# Substitutions in a minibinder against an Actinocorallia carrier domain

The target is a carrier domain-containing protein from Actinocorallia.

Target sequence: MSSSESRSAARALIENSVDLAAVVDRLSDDDDLAFGGVDSGEIVRVGLRCEDVLGRPLTGDELAGLTSVRAVADLLEGAR

Starting binder sequence: MTIEEAIAEYRRRAREAGSPDVVEVADAVVLVMRVNREKAGGRESEEQQLETLRLGFEWGQRRLAARAQ

Co-folded model of the target and the binder:
């Protein structure tokens, strides 16, 4: 999976986890999700969906690190 | 009950599950809540925070169910 493909996959995953996808559309890959308006429950949903994609449990450090589109993309890219 | 009481109950139930993985997730969920409050200007309602704890508990249950498979 290329970095461009993983970033696209990460955006889609995050958009499906939030109430208002437009919030994510306004963020750059490096913008902090929480600062940009993604709430804590939405971030937990992102973590749950990442586990489904990866087929393995996330560590606590991985969950706490889901702070941007790029962070989610890096996690998905490093999968498997 | 207060958010602090709900957090304490959530952490207690995670410890009772007997799985380090469940405790690790619970600690991370609580950290996400604290950090998000700071970054979002403290605007998460009590109901949003309770929902986060519910999702965290469901996550722990998923891990326990997966181990039982």
């Amino acid at each position: 999976m290329s970095s461009s493909e993983s970033r696209s996959a990460a955006r889609a995953l995050i958009e499906n986890s939030v109430d208002l996808a437009a919030v994510v559309d306004r963020l750059s890959d490096d913008d902090d999700l929480a600062f940009g308006g993604v709430d804590s429950g939405e971030i937990v949903r992102v973590g749950l969906r990442c586990e489904d994609v990866l087929g393995r449990p996330l560590t606590g450090d991985e969950l706490a690190g889901l702070t941007s589109v790029r962070a989610v993309a890096d996690l998905l890219e490093g999968a498997r | 009950m207060t958010i602090e009481e709900a957090i304490a109950e959530y952490r207690r139930r995670a410890r009772e599950a007997g799985s380090p993985d469940v405790v690790e997730v619970a600690d991370a969920v609580v950290l996400v809540m604290r950090v998000n409050r700071e970054k979002a200007g403290g605007r998460e309602s009590e109901e949003q925070q309770l929902e986060t704890l519910r999702l965290g508990f469901e996550w722990g249950q998923r891990r326990l169910a997966a181990r039982a498979q």

All structures and binding outcomes here are computed predictions, with no experiments behind them.

## Design 1: E24→Q + E51→M + L55→P + W59→Y

Binder E24 hydrogen-bonds to target G60, binder E51 and L55 meet target R45, and binder W59 covers a patch around target V44 and L48. Predicted affinity is much lower, and the variant cannot be placed reliably. Proline may disrupt binder helix 3, though any of the substitutions could contribute. The starting binder remains the parent sequence.

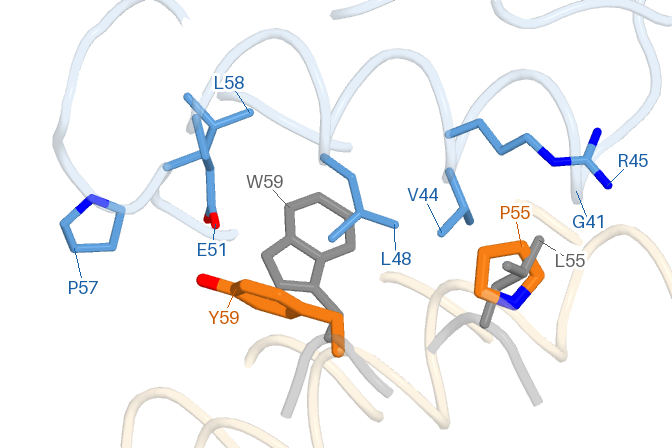
W59→Y and L55→P overlaid on the parent pose near target V44, R45 and L48, with old side chains gray, new ones orange and target residues blue. These views use one predicted model apiece and draw its polar contacts as dashes; some don't hold up in repeat predictions, and the text doesn't count them.

## Design 2: E24→D

In binder helix 2, E24 rests against target T59 and G60. Predicted affinity is essentially unchanged, and the parent sequence stays. The shorter aspartate keeps the hydrogen bond to the G60 backbone, suggesting that glutamate's extra packing adds little.

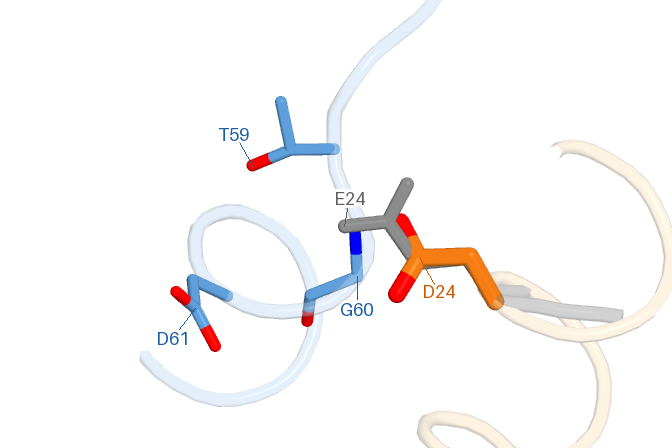
E24→D beside target T59, G60 and D61.

## Design 3: V35→R

Binder V35, in helix 2, makes no consistent contact with the target. The substitution is expected to enhance affinity and enters the parent sequence. Arginine hydrogen-bonds to the backbone of target A64 and touches target T67, so its length probably brings an idle position into the interface.

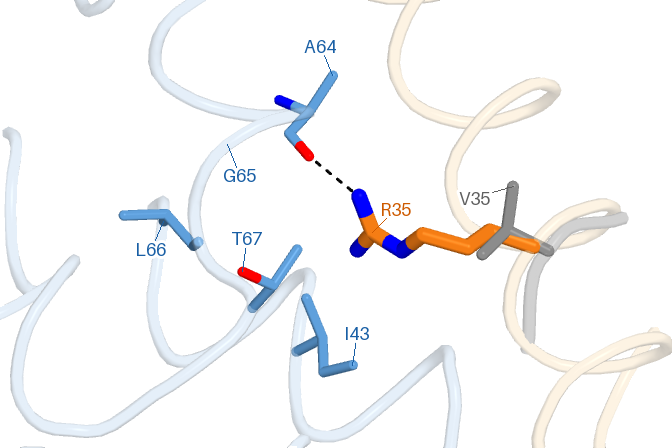
V35→R near target A64 and T67.

## Design 4: Q48→Y

Binder Q48, in helix 3, hydrogen-bonds to target D39. This design is predicted to bind worse, so Q48 stays. Tyrosine only grazes target D19 and D39. Its rigid ring apparently cannot reproduce the bond, and packing gained elsewhere does not compensate.

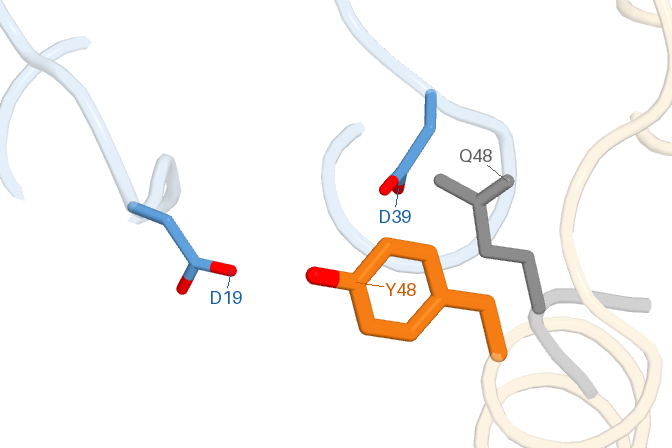
Q48→Y beside target D19 and D39.

## Design 5: W59→L

Binder W59, in helix 3, spans target V44, G47, L48 and L63 and hydrogen-bonds to target E51. Predicted affinity is much higher with leucine, which is carried forward. It touches only V44 and L48, but binder L55 now reaches both as well, and binder E58 meets L48. A smaller side chain may let the whole helix settle against this hydrophobic patch.

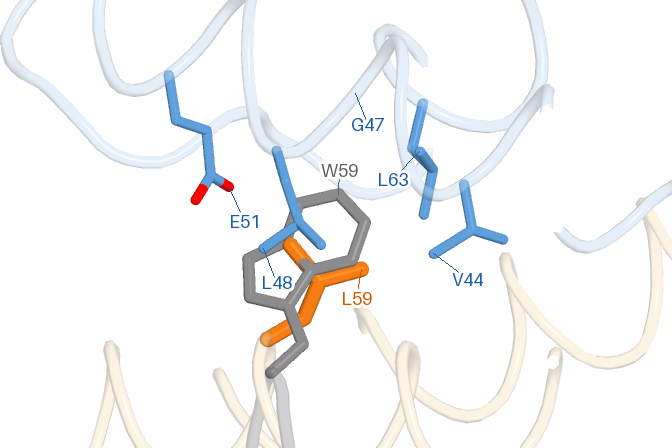
W59→L among target V44, L48, E51 and L63.

## Design 6: V25→I + E44→L + S45→T + E51→R

Binder V25 grazes target L63, and binder E51 pairs with target R45. In the binder's loop, E44 hydrogen-bonds to target S40 near the acidic D39, while binder S45 has no lasting contact. The combination is predicted to bind better and becomes the parent sequence.

Binder I25 now presses against L63, L44 lies against D39, and T45 stays free. Binder R51 forms salt bridges with target D19 and D39, despite the nearby positive R45. Less repulsion around D39 and fuller packing are plausible reasons, but no substitution can be credited separately.

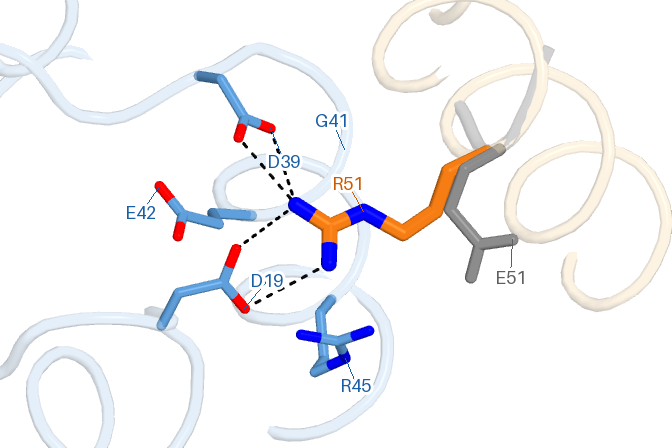
E51→R near target D19, D39 and R45.

## Design 7: R62→Q

Binder R62, in helix 3, bonds to the backbone of target L48 and forms salt bridges with target E51 and D52. Glutamine is expected to reduce affinity and is not kept. It merely brushes L48 and E51, suggesting that this acidic patch favors arginine's charge and reach.

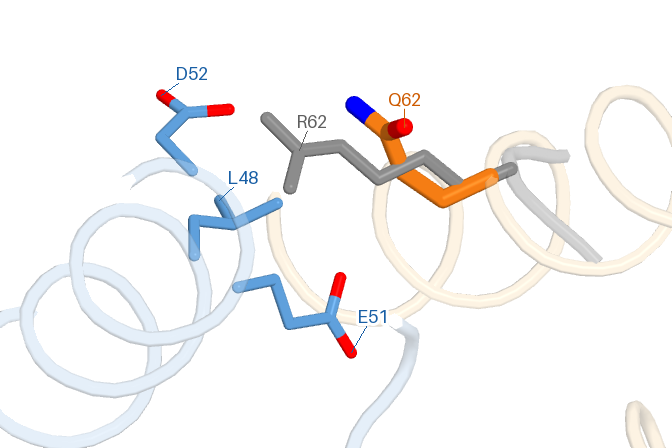
R62→Q beside target L48, E51 and D52.

## Design 8: I25→V + V29→L + K39→T + E58→A

Binder I25, V29 and E58 touch target L63, V44 and L48 respectively, while binder K39 pairs with target D32. Predicted affinity is far lower, and the parent sequence stands. Those packing contacts fade, and threonine loses the salt bridge while still touching target A34 and F35. Several losses probably add up.

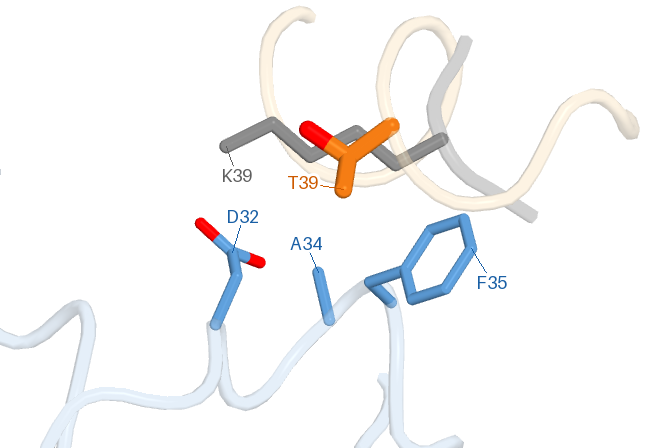
K39→T beside target D32, A34 and F35.

## Design 9: A28→E + N36→L + K39→Q + L59→W

Binder A28 sits against target G60 and L63, and binder N36 bonds to the backbone of target V38. Binder K39 pairs with target D32, and binder L59 covers target V44 and L48. The design is predicted to bind much worse and is dropped.

The binder shifts, losing the V38 bond and D32 salt bridge, while tryptophan reaches target E51 and L58. Added bulk at binder positions 28 and 59 may displace the helices, though the effects cannot be separated.

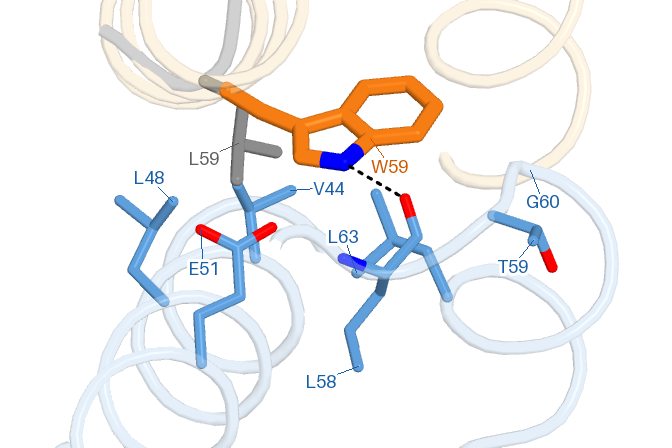
L59→W near target V44, L48, E51 and L58.

## Design 10: A28→V

Binder A28 faces target G60 and L63 from helix 2. Predicted affinity hardly moves, so alanine stays. Valine additionally reaches target A64, but binder V29 loses target V44, and the two changes may cancel.

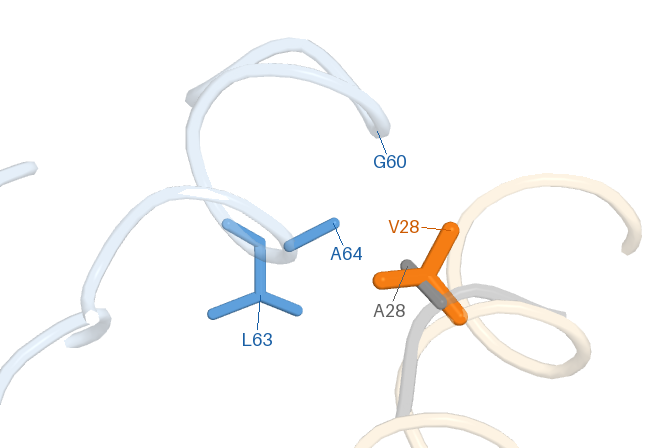
A28→V beside target G60, L63 and A64.

## Design 11: I25→V + M33→Y + R51→Q + L59→F

Binder I25 touches target L63, M33 touches target S40, R51 pairs with target D19 and D39, and L59 meets target V44 and L48. Together these substitutions are expected to reduce affinity greatly, and none is kept. Phenylalanine covers more surface, but the other altered positions retain only glancing contacts. An aromatic ring may again hinder helix seating, although this design does not isolate it.

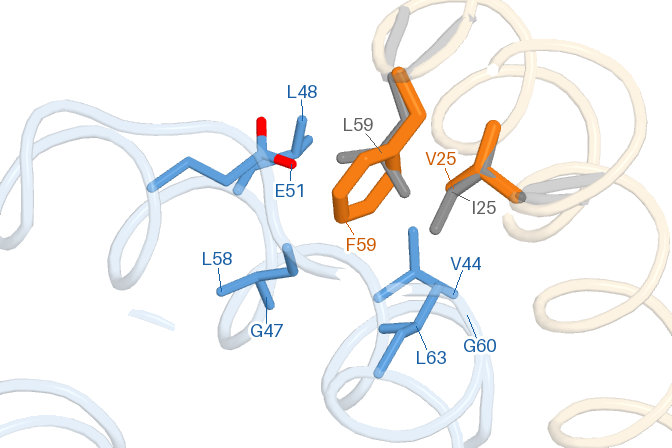
L59→F and I25→V near target V44, L48 and L63.

## Design 12: L31→D

Binder L31, in helix 2, only skims target A64. The variant is predicted to bind about as well, leaving the parent sequence in place. Aspartate finds no stable partner, which fits a peripheral position. Meanwhile, binder R35 takes over from K39 in pairing with target D32.

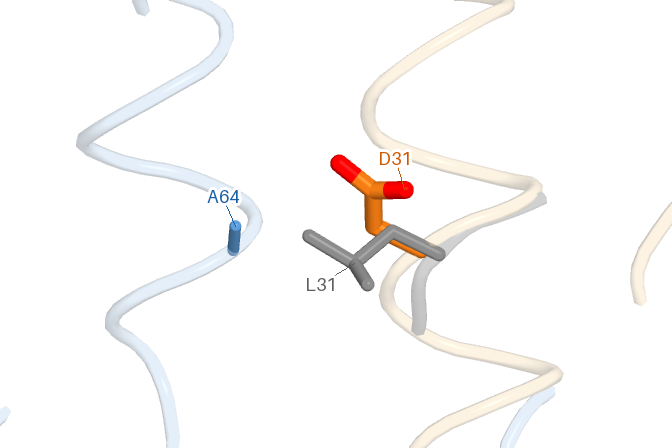
L31→D near target A64.

## Design 13: R51→M

Binder R51, in helix 3, bridges to target D19 and D39 beside R45. Predicted affinity is similar, and arginine is retained. Methionine only grazes target R45, so the salt bridges seem to offer little net benefit, perhaps because repulsion from R45 offsets them.

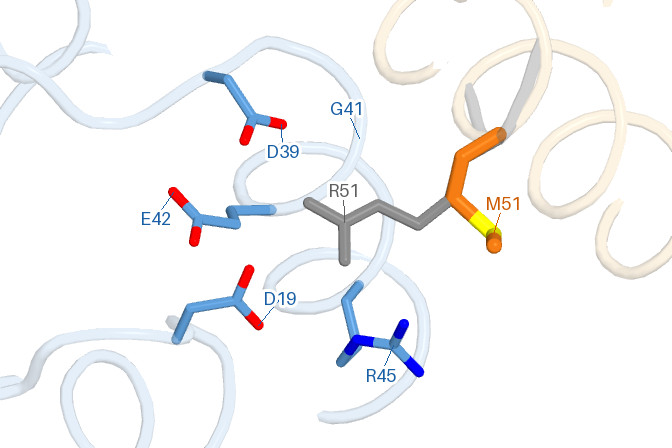
R51→M near target D19, D39 and R45.

## Design 14: V32→L + L44→V + E58→N + R62→Q

Binder V32 touches target S40 and I43, and binder L44 touches target D39. Binder E58 and R62 meet target L48, with R62 also engaging target E51 and D52. Predicted affinity is much lower, so the parent sequence holds. Binder L32 contacts target I43, L63 and A64, while the other new residues largely disengage. Losing R62 probably contributes, as it was unfavorable alone.

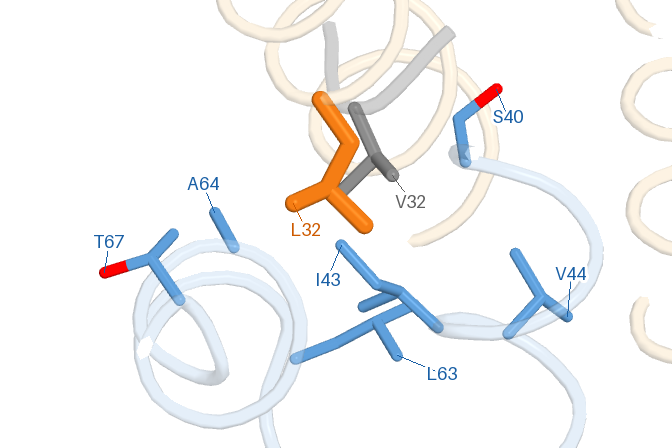
V32→L among target S40, I43, L63 and A64.

## Design 15: L55→D

Binder L55, in helix 3, lies across target G41, V44, R45 and L48. This design is predicted to bind worse and is set aside. Aspartate gains a salt bridge with R45, but placing a charge against the hydrophobic V44 and L48 probably costs more than that returns.

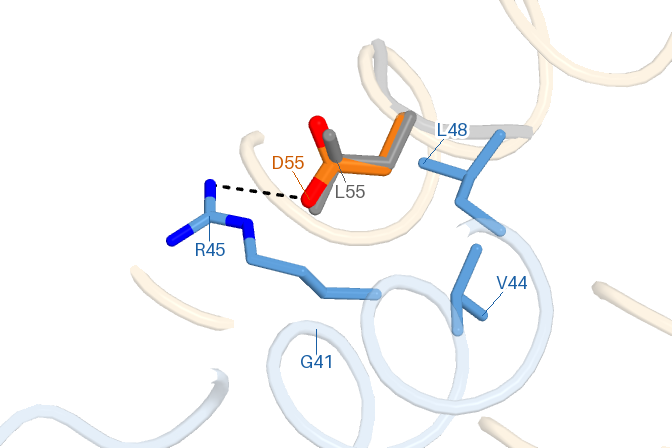
L55→D against target G41, V44, R45 and L48.

## Design 16: A28→E

Binder A28 tucks its methyl group against target G60 and L63. Glutamate is expected to reduce affinity sharply and is rejected. The binder adopts a different pose, with E28 hydrogen-bonding to target S40. The original niche tolerates valine but apparently not a longer, charged side chain.

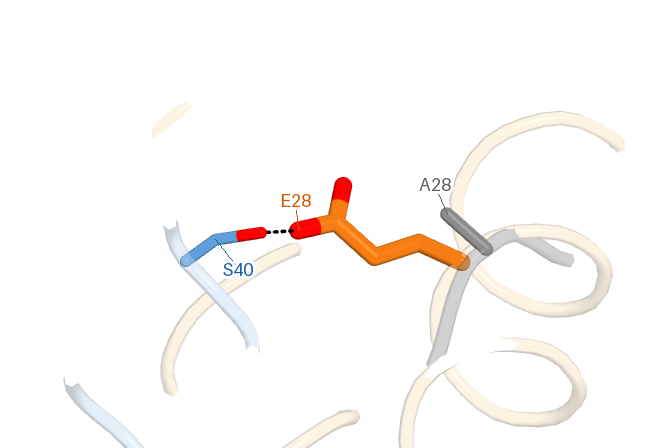
A28→E near target S40, with the parent binder overlaid on the new pose.

## Design 17: K39→R

Binder K39, in helix 2, touches target A34 and F35 and pairs with target D32. Predicted affinity stays level, so lysine remains. Arginine makes the same contacts, suggesting that either long, positive side chain serves.

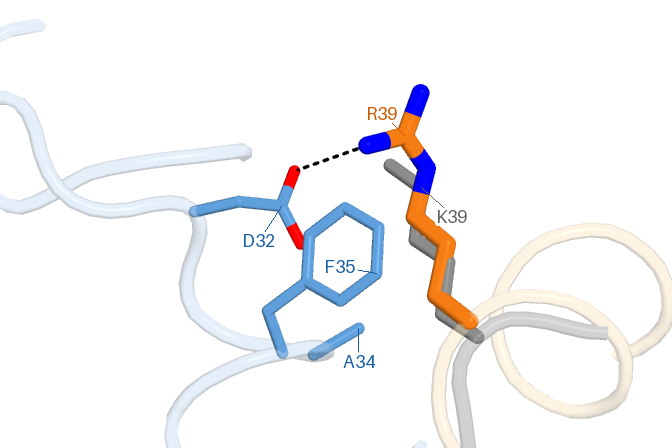
K39→R beside target D32, A34 and F35.

## The final sequence and the target's preferences

The best overall is design 6, whose predicted affinity is much higher than the starting binder's and whose interface is confidently modelled. It carries V25→I + V35→R + E44→L + S45→T + E51→R + W59→L.

Final binder sequence: MTIEEAIAEYRRRAREAGSPDVVEIADAVVLVMRRNREKAGGRLTEEQQLRTLRLGFELGQRRLAARAQ

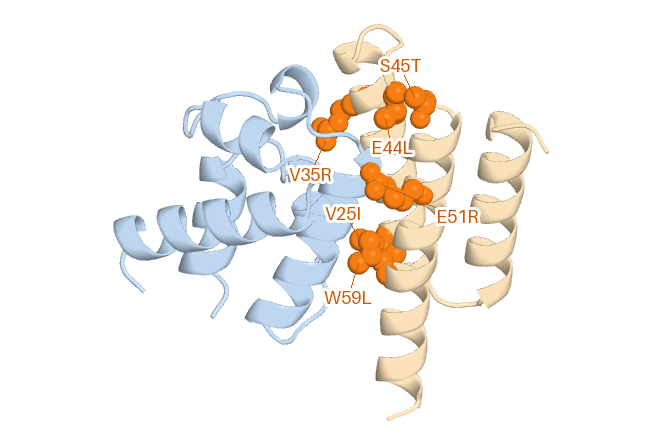
The final complex, with the target pale blue, the binder pale orange and side chains that differ from the start as orange spheres.

The predictions favor an aliphatic core: binder L55 and L59 against target V44 and L48, with binder I25, V29 and V32 meeting target L63, V44 and I43. Binder position 28 suits a small, nonpolar residue facing target G60.

Around that core, they favor binder R62 at target E51 and D52, binder Q48 at target D39, and binder R35 reaching the backbone of target A64. Lysine or arginine serves at binder position 39, while positions 24, 31 and 51 show some latitude.

They argue against acidic residues at binder positions 28 and 55, tyrosine at 48, glutamine at 62 and tryptophan at 59. Other aromatics at 59 and proline at 55 are also suspect, though they appear only alongside other substitutions.